Side-chain changes in a minibinder designed against a CopG family protein

The target is a ribbon-helix-helix CopG family protein from Falsochrobactrum ovis.

Target sequence: MTKQLVISMSKDKEATLRRVYVLPQELVDRIVQFQKEKGYPSEVEAVRKLLDEALLYRDSPDTIIKRFTSRLTTLKMPSEVSKDVLVGHPLVTKISFLSNAVQFKVSSGEEYRIYDTGKVQYYNSFAETWTDYDDFPF

Starting minibinder sequence: HLSEQEIIDILEDYLMEYADLMLMALFMVLIKKASGSPEYVYEPGMEPLFEKVMGMTADEVMETIRSLSLEELEDLKAIMDNFVKIRRAQENQ

In silico complex, binder last:
């Protein structure tokens, strides 16, 4: 379920677009080696995995939080959202499952707490307390 | 108070109706068990456990549930009671 939700595949024709890229042979060789090592059934599935992972590494904490709170409006349970958004994310280094919230830490060291109400806090290490996280207007 | 067997019977009913919730709840109990922590904390290196649990059959889930201590069974039931309450409220909207 989690991998399928991340890919968002429901039916063959609804969720895919065809693109053509011309890639250096050395890069293609590395993709094929990755496919072999991981046991993916096709080169395109290896490419999908590589691209998804690369894009996840580019997430900011704000992006992760927004993805979480967006899914929370539908799923209502922080633990269920965590399964889809936080577990397996390469920048998430710790997840604590609380009764009405989830708390997570990112590789840059920041720590966040998201409640079942959609309220978000961050740990302010300077003040040594949890502070409301608002998307500060730019 | 519920006996150990009564808790297991309730959990089996939950598994049959809400398997996706049971897999998540069982994962939470197992990470607490593995860490020895009083909290449900996921850390790097637990991905194999997560994948193992998410791939369990109903028989494997029940075998695992029957292997839990009374305290772990009570934890699992408490998590599932909450999950099911929320899911049923959503289904009635």
């Amino acid at each position: 379920m989690t991998k399928q939700l991340v890919i968002s595949m429901s039916k063959d024709k609804e969720a895919t677009l065809r693109r053509v890229y011309v890639l250096p042979q050395e890069l293609v060789d590395r993709i094929v080696q990755f496919q072999k090592e991981k046991g993916y059934p096709s080169e395109v599935e290896a490419v999908r995995k590589l691209l998804d992972e690369a894009l996840l590494y580019r997430d900011s904490p704000d992006t992760i939080i927004k993805r979480f709170t967006s899914r929370l409006t539908t799923l209502k349970m922080p633990s269920e959202v965590s399964k889809d958004v936080l577990v397996g994310h390469p920048l998430v280094t710790k997840i604590s499952f609380l009764s009405n919230a989830v708390q997570f830490k990112v590789s840059s060291g920041e720590e966040y707490r998201i409640y079942d109400t959609g309220k978000v806090q961050y740990y302010n290490s300077f003040a040594e307390t949890w502070t409301d996280y608002d998307d500060f207007p730019f | 108070h519920l006996s150990e067997q009564e808790i297991i019977d309730i959990l089996e009913d939950y598994l049959m109706e809400y398997a996706d919730l049971m897999l998540m709840a069982l994962f939470m109990v197992l990470i607490k068990k593995a860490s020895g922590s009083p909290e449900y904390v996921y850390e790097p290196g637990m991905e194999p456990l997560f994948e193992k649990v998410m791939g369990m059959t109903a028989d494997e889930v029940m075998e695992t549930i029957r292997s839990l201590s009374l305290e772990e069974l009570e934890d699992l039931k408490a998590i599932m009671d909450n999950f099911v309450k929320i899911r049923r409220a959503q289904e009635n909207q």

All structures and effects described here come from computation, and none has been measured by experiment.

The first step applies M28N+Y40W to the starting design, the initial lead. Both original residues rest against target F97, and Y40, in the binder's strand, also hydrogen-bonds to it backbone to backbone. The prediction for this pair is that binding is sharply down, and no reliable complex emerges. Polar asparagine may suit the phenyl ring poorly, or tryptophan may crowd it.

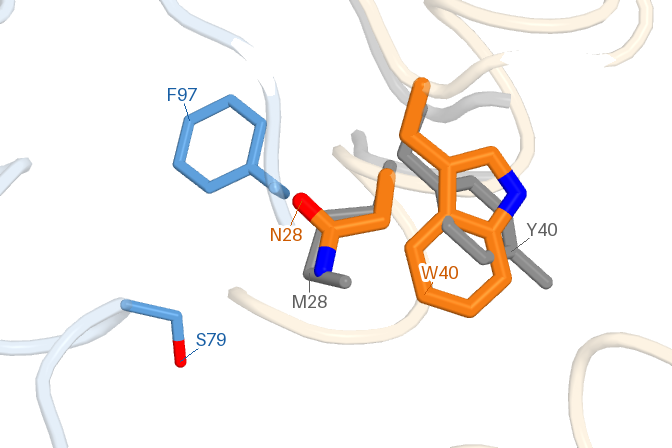
Y40W and M28N near target S79 and F97, with old side chains in gray, new ones in orange and target residues in blue. Throughout, dashed lines are the polar contacts of just the one model drawn; the text counts only contacts that most of the models share.

M28A+F83E alters the same methionine in helix 2, together with a helix 5 phenylalanine that lies against target M77 and S79. After these mutations, the predicted affinity is far lower. The binder cannot be placed with confidence. Alanine probably leaves F97 underpacked, while glutamate would bring a negative charge near target E80.

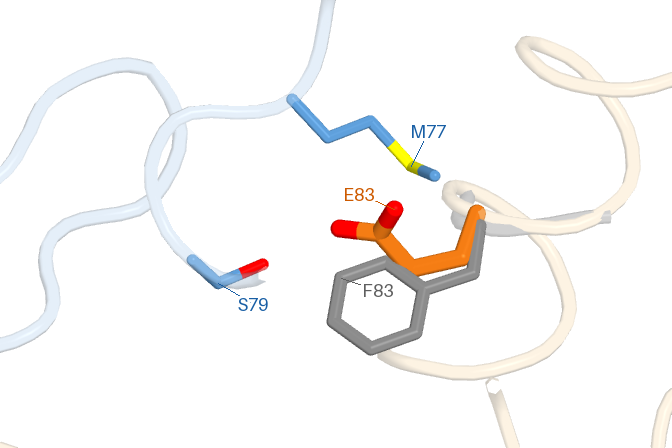
F83E, overlaid on the lead's pose, with target M77 and S79.

I31Q+F50K replaces another neighbor of target F97 and a helix 3 ring that covers target K83 and V87. It seems from the modelling that this pair is highly unfavorable to binding. No dependable pose is found, plausibly because two nonpolar contacts turn polar and the new lysine would face the target's own.

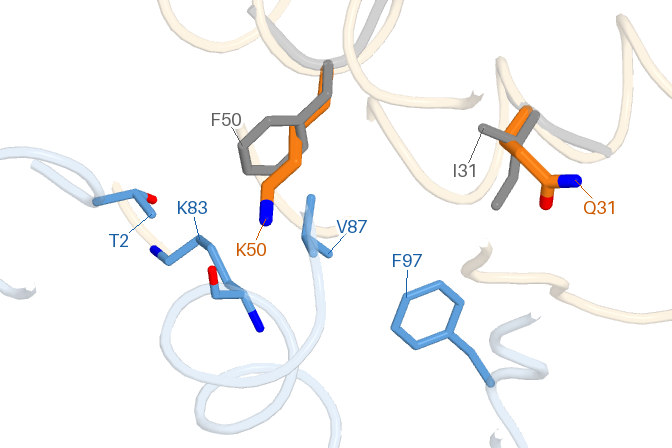
F50K and I31Q, overlaid on the lead's pose, with target K83, V87 and F97.

D20N+F50L neutralizes an aspartate close to the like-charged target E80 and shrinks the ring over K83 and V87. Following this change, the binder is predicted to bind more weakly. The pose shifts, N20 makes no consistent contact, and L50 reaches V87 but not K83. Any relief of charge repulsion is apparently outweighed, though which mutation carries the cost is unclear.

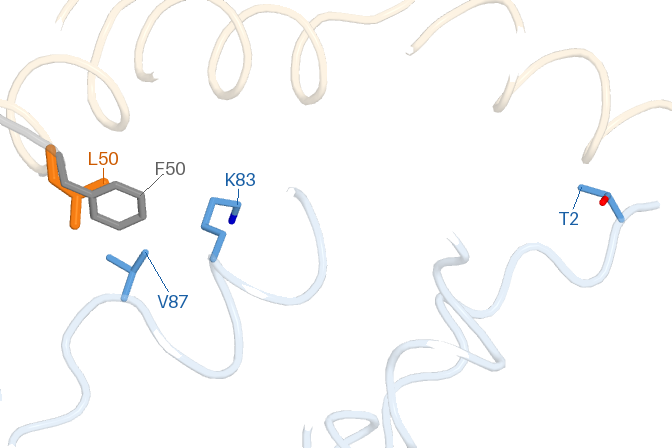
F50L with target K83 and V87.

N82R+Q90M falls in helix 5, where N82 only grazes target S99, and Q90 lies against target K76 while hydrogen-bonding to the backbone of L75. Predicted binding, given these mutations, rises, and the variant becomes the current lead. R82 reaches S99 and hydrogen-bonds to its backbone, while M90 gives up the bond to L75 but stays against K76. Arginine's reach may help, as may the fit of methionine along the lysine's hydrocarbon stem.

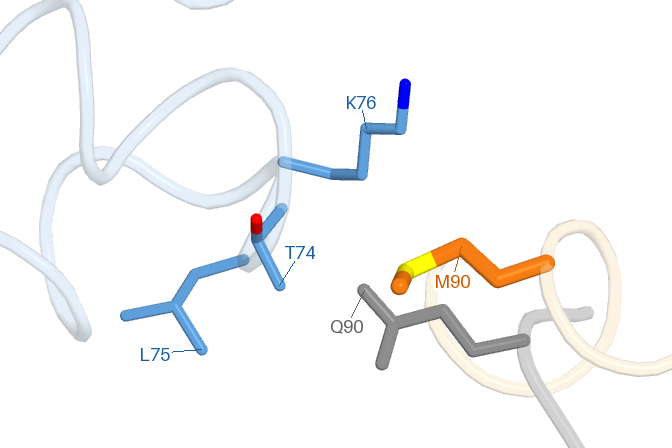
Q90M with target T74, L75 and K76.

M56D+T57I changes two loop residues that only brush target L5. Here the computed call is that binding is about flat, so the lead is kept. Neither new residue holds a contact, and binder F83 loses touch with target S79. The loop seems too peripheral to matter much.

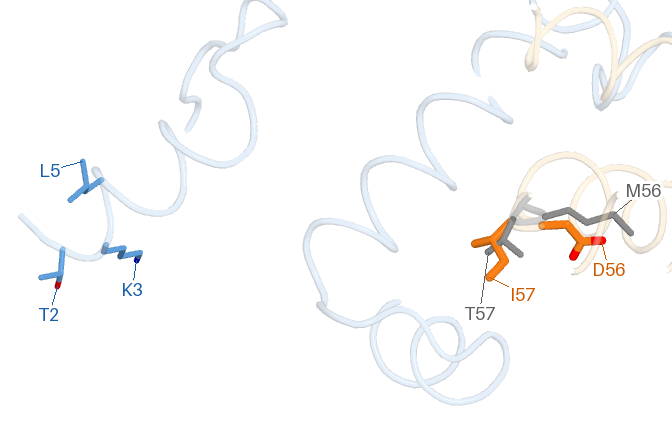
T57I and M56D with target T2, K3 and L5.

M28R+D59P replaces the methionine against target F97 and a helix 4 aspartate touching target T2. After these mutations, the modelled affinity is much lower. R28 still meets F97 and adds a hydrogen bond to target S79, but P59 loses T2. Binder L21, M24 and M54 also lose their contacts with E80, F97 and K83, respectively. A charge in this nonpolar cluster may disturb the surrounding packing, although the proline could also be responsible.

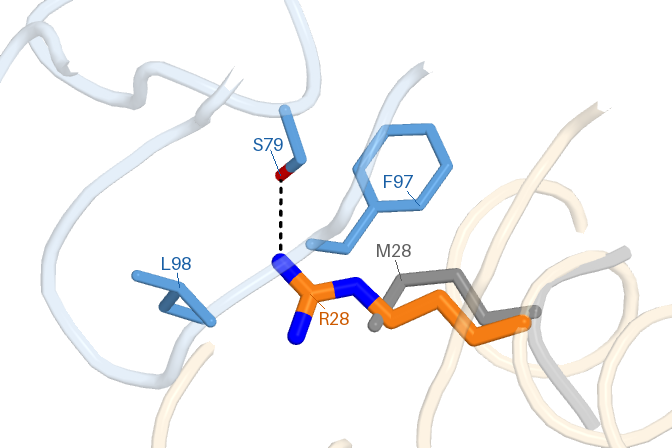
M28R with target S79, F97 and L98.

M24G+Y42H involves two well-connected residues. M24 spans target S79, K83 and F97, while Y42 lies across V87, I95 and F97 and pairs with the backbone of I95. This combination appears strongly unfavorable to predicted binding, and it yields no trustworthy pose. Glycine removes a side chain and tends to destabilize helices, and histidine offers less nonpolar surface than tyrosine, so either could explain the loss.

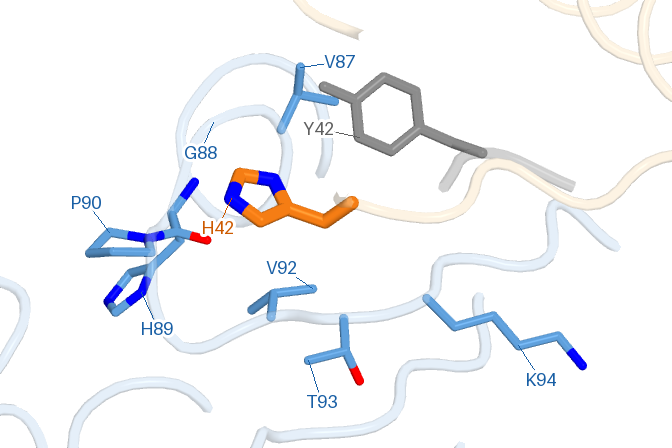
Y42H, overlaid on the lead's pose, with target V87, G88 and neighboring residues.

V41I+E47L changes a strand valine resting on target K94 and a helix 3 glutamate that scarcely reaches target G88. Following these mutations, the binder is expected to bind more strongly, and both are carried forward in the current lead. I41 keeps the K94 contact, and L47 settles against G88. Isoleucine adds a carbon while preserving the β-branching that suits a strand, and leucine can cover the surface that glycine leaves open. Either or both may supply the gain.

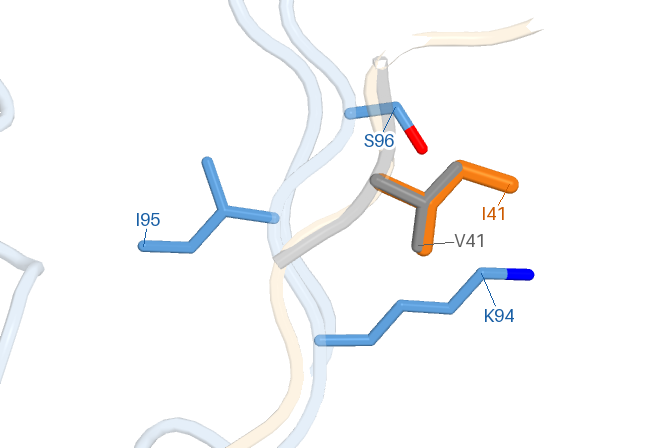
V41I with target K94, I95 and S96.

M28L+Y42R again alters the methionine beside target F97 and the tyrosine over V87, I95 and F97. Computed binding, given this pair, drops steeply. L28 still touches F97, but the pose moves, and R42 contacts target P90 and T93, hydrogen-bonding to both backbones. Binder P38 takes over the backbone pairing with F97 from Y40, and binder E39 forms a salt bridge with K94 as I41 leaves it. The strand seems to slip out of register without the tyrosine, and the new polar contacts do not compensate.

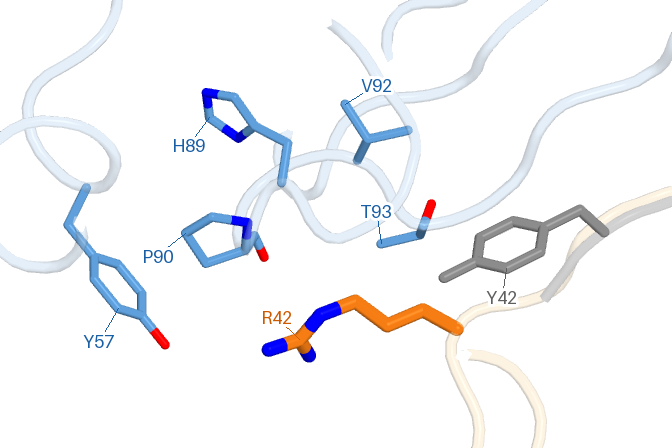
Y42R, with the lead overlaid on the variant's pose, near target H89, P90, V92 and T93.

F50Y+F83L exchanges the ring over target K83 and V87 and the ring against target M77 and S79. The predicted verdict is that binding is essentially flat, and the lead stands. Y50 retains V87 and L83 retains M77, while their other contacts lapse, as does that of binder M54 with K83. The two hydrophobic contacts that survive may be the ones that matter.

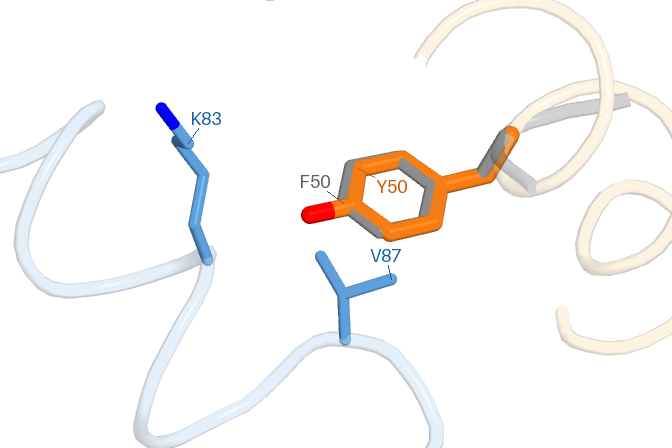
F50Y with target K83 and V87.

Y42N+F50D replaces two aromatic residues that share target V87. After these mutations, the expected affinity is far lower. The complex cannot be modelled reliably, probably because short polar side chains cover V87 and I95 poorly and are costly to bury.

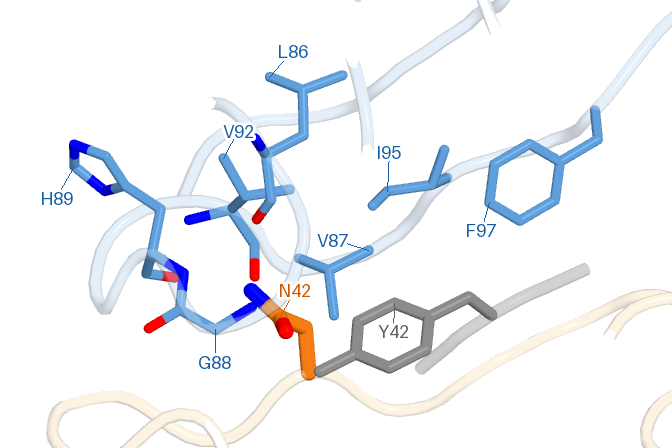
Y42N, overlaid on the lead's pose, with target V87, I95 and F97.

F50V+F83K again removes the phenylalanines facing target K83 and V87 and target M77 and S79. Placed in the current lead, the pair seems inconsequential for predicted binding and is not adopted. V50 keeps V87. The binder's new lysine lies along M77, hydrogen-bonds to S79 and forms a salt bridge with E80, which binder M24 now also touches. These gains may offset the lost rings. Since a small residue is tolerated at position 50, size alone is unlikely to explain the earlier result with D20N+F50L.

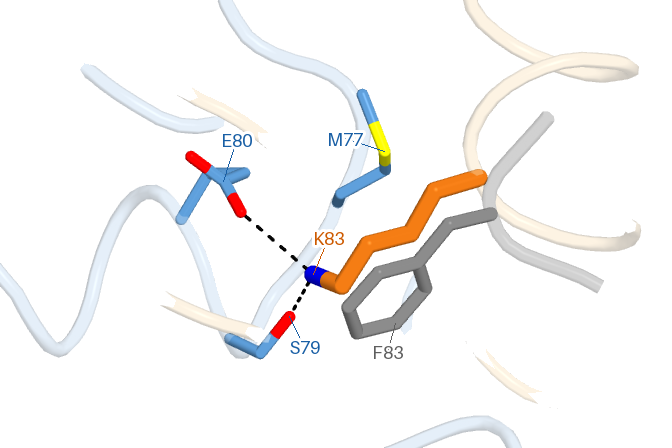
F83K with target M77, S79 and E80.

I41F+E43R changes the isoleucine on target K94 and a loop glutamate at the fringe of target T93. Following this change, the binder binds more weakly in the model. F41 contacts target S96 in place of K94, and R43 only skims T93 and K94. The ring may fit the strand less well, or arginine may be repelled by the lysine.

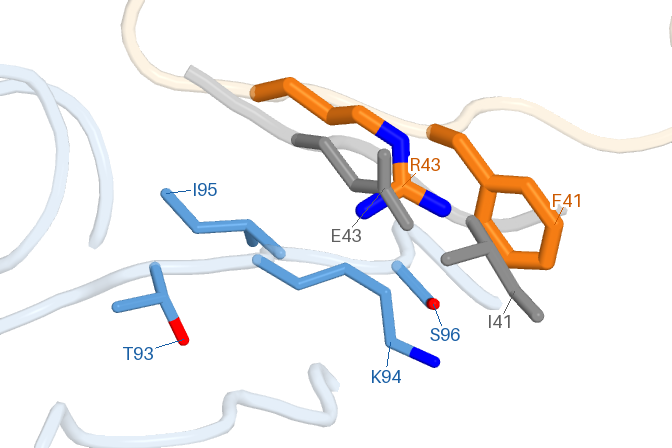
I41F and E43R with target T93, K94, I95 and S96.

P44V+L47D alters two helix 3 residues, which sit against target T93 and G88, respectively. Predicted binding, given these mutations, drops. V44 keeps T93 and adds a backbone hydrogen bond to it, but D47 hardly reaches G88. The loss fits a preference for nonpolar bulk at position 47, although proline's rigidity may also be missed.

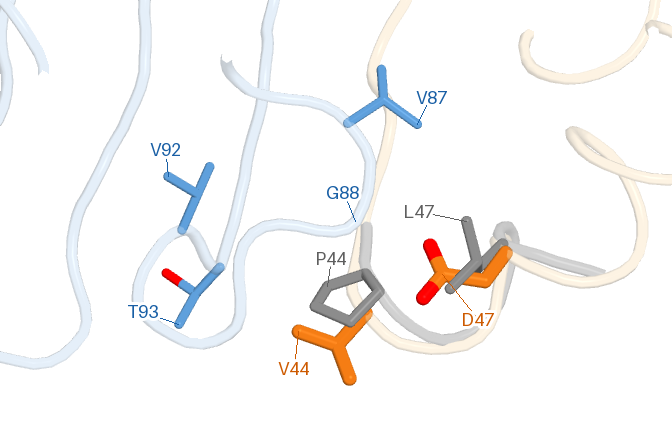
P44V and L47D with target V87, G88, V92 and T93.

L47Y+F83Y puts tyrosine in place of both the leucine on target G88 and the phenylalanine on target M77 and S79. The computed call is that binding is roughly flat, leaving the lead unchanged. Y47 covers V87 as well as G88, and Y83 keeps both contacts while hydrogen-bonding to S79. The contacts do not explain why these additions bring no gain.

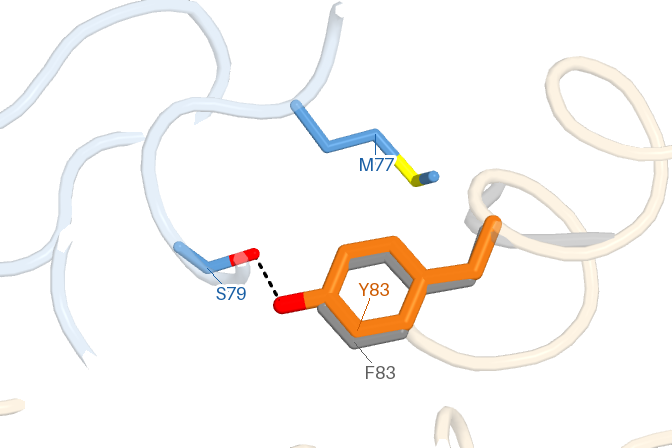
F83Y, with the lead overlaid on the variant's pose, near target M77 and S79.

E43D+L47F shortens the glutamate near target T93 and enlarges the leucine on target G88. After these mutations, the predicted affinity is about the same, and neither is kept. D43 remains marginal, while F47 reaches V87 and G88 as tyrosine did. Leucine apparently provides enough cover already.

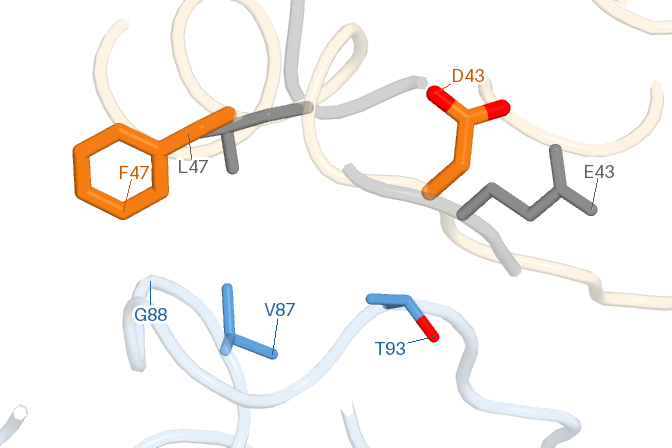
L47F and E43D with target V87, G88 and T93.

The best design overall carries V41I+E47L+N82R+Q90M. Its interface is modelled with confidence, and it is predicted to bind far better than the starting design. In this model R82 still touches target S99, though the hydrogen bond is no longer seen.

Final sequence: HLSEQEIIDILEDYLMEYADLMLMALFMVLIKKASGSPEYIYEPGMLPLFEKVMGMTADEVMETIRSLSLEELEDLKAIMDRFVKIRRAMENQ

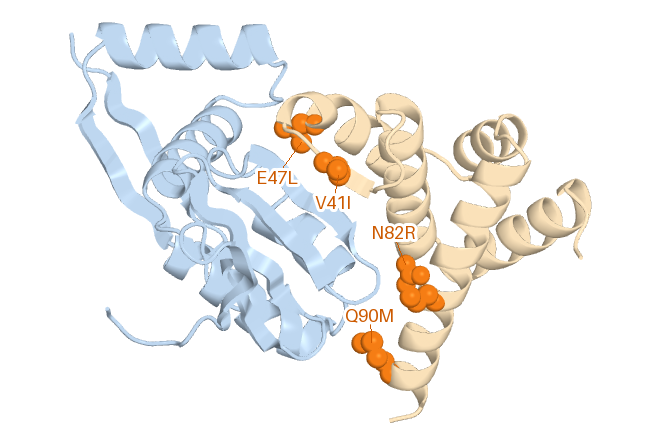
The final complex, with the target in pale blue, the binder in pale orange and the mutated side chains as orange spheres.

Although every mutation was assessed in a pair, the predictions consistently favor a nonpolar cluster of binder M24, M28 and I31 around target F97. Beside it they favor a strand in which Y40 and Y42 pair with the backbones of target F97 and I95, with a β-branched residue at 41 against K94. Every variant that changes M28 or Y42 fares far worse, so both are best retained.

Near target V87 and G88, the predictions favor leucine or an aromatic ring at binder position 47 and a hydrophobic residue at 50, preferably the original phenylalanine. Position 83 accepts varied side chains that can lie along target M77, including lysine, while R82 and M90 together suit the target loops at S99 and K76. The changes to avoid are small or polar residues around F97, charges at 42 or 50, and probably acidic residues at 47 or 83. An added hydrogen bond is not expected to make up for lost nonpolar packing.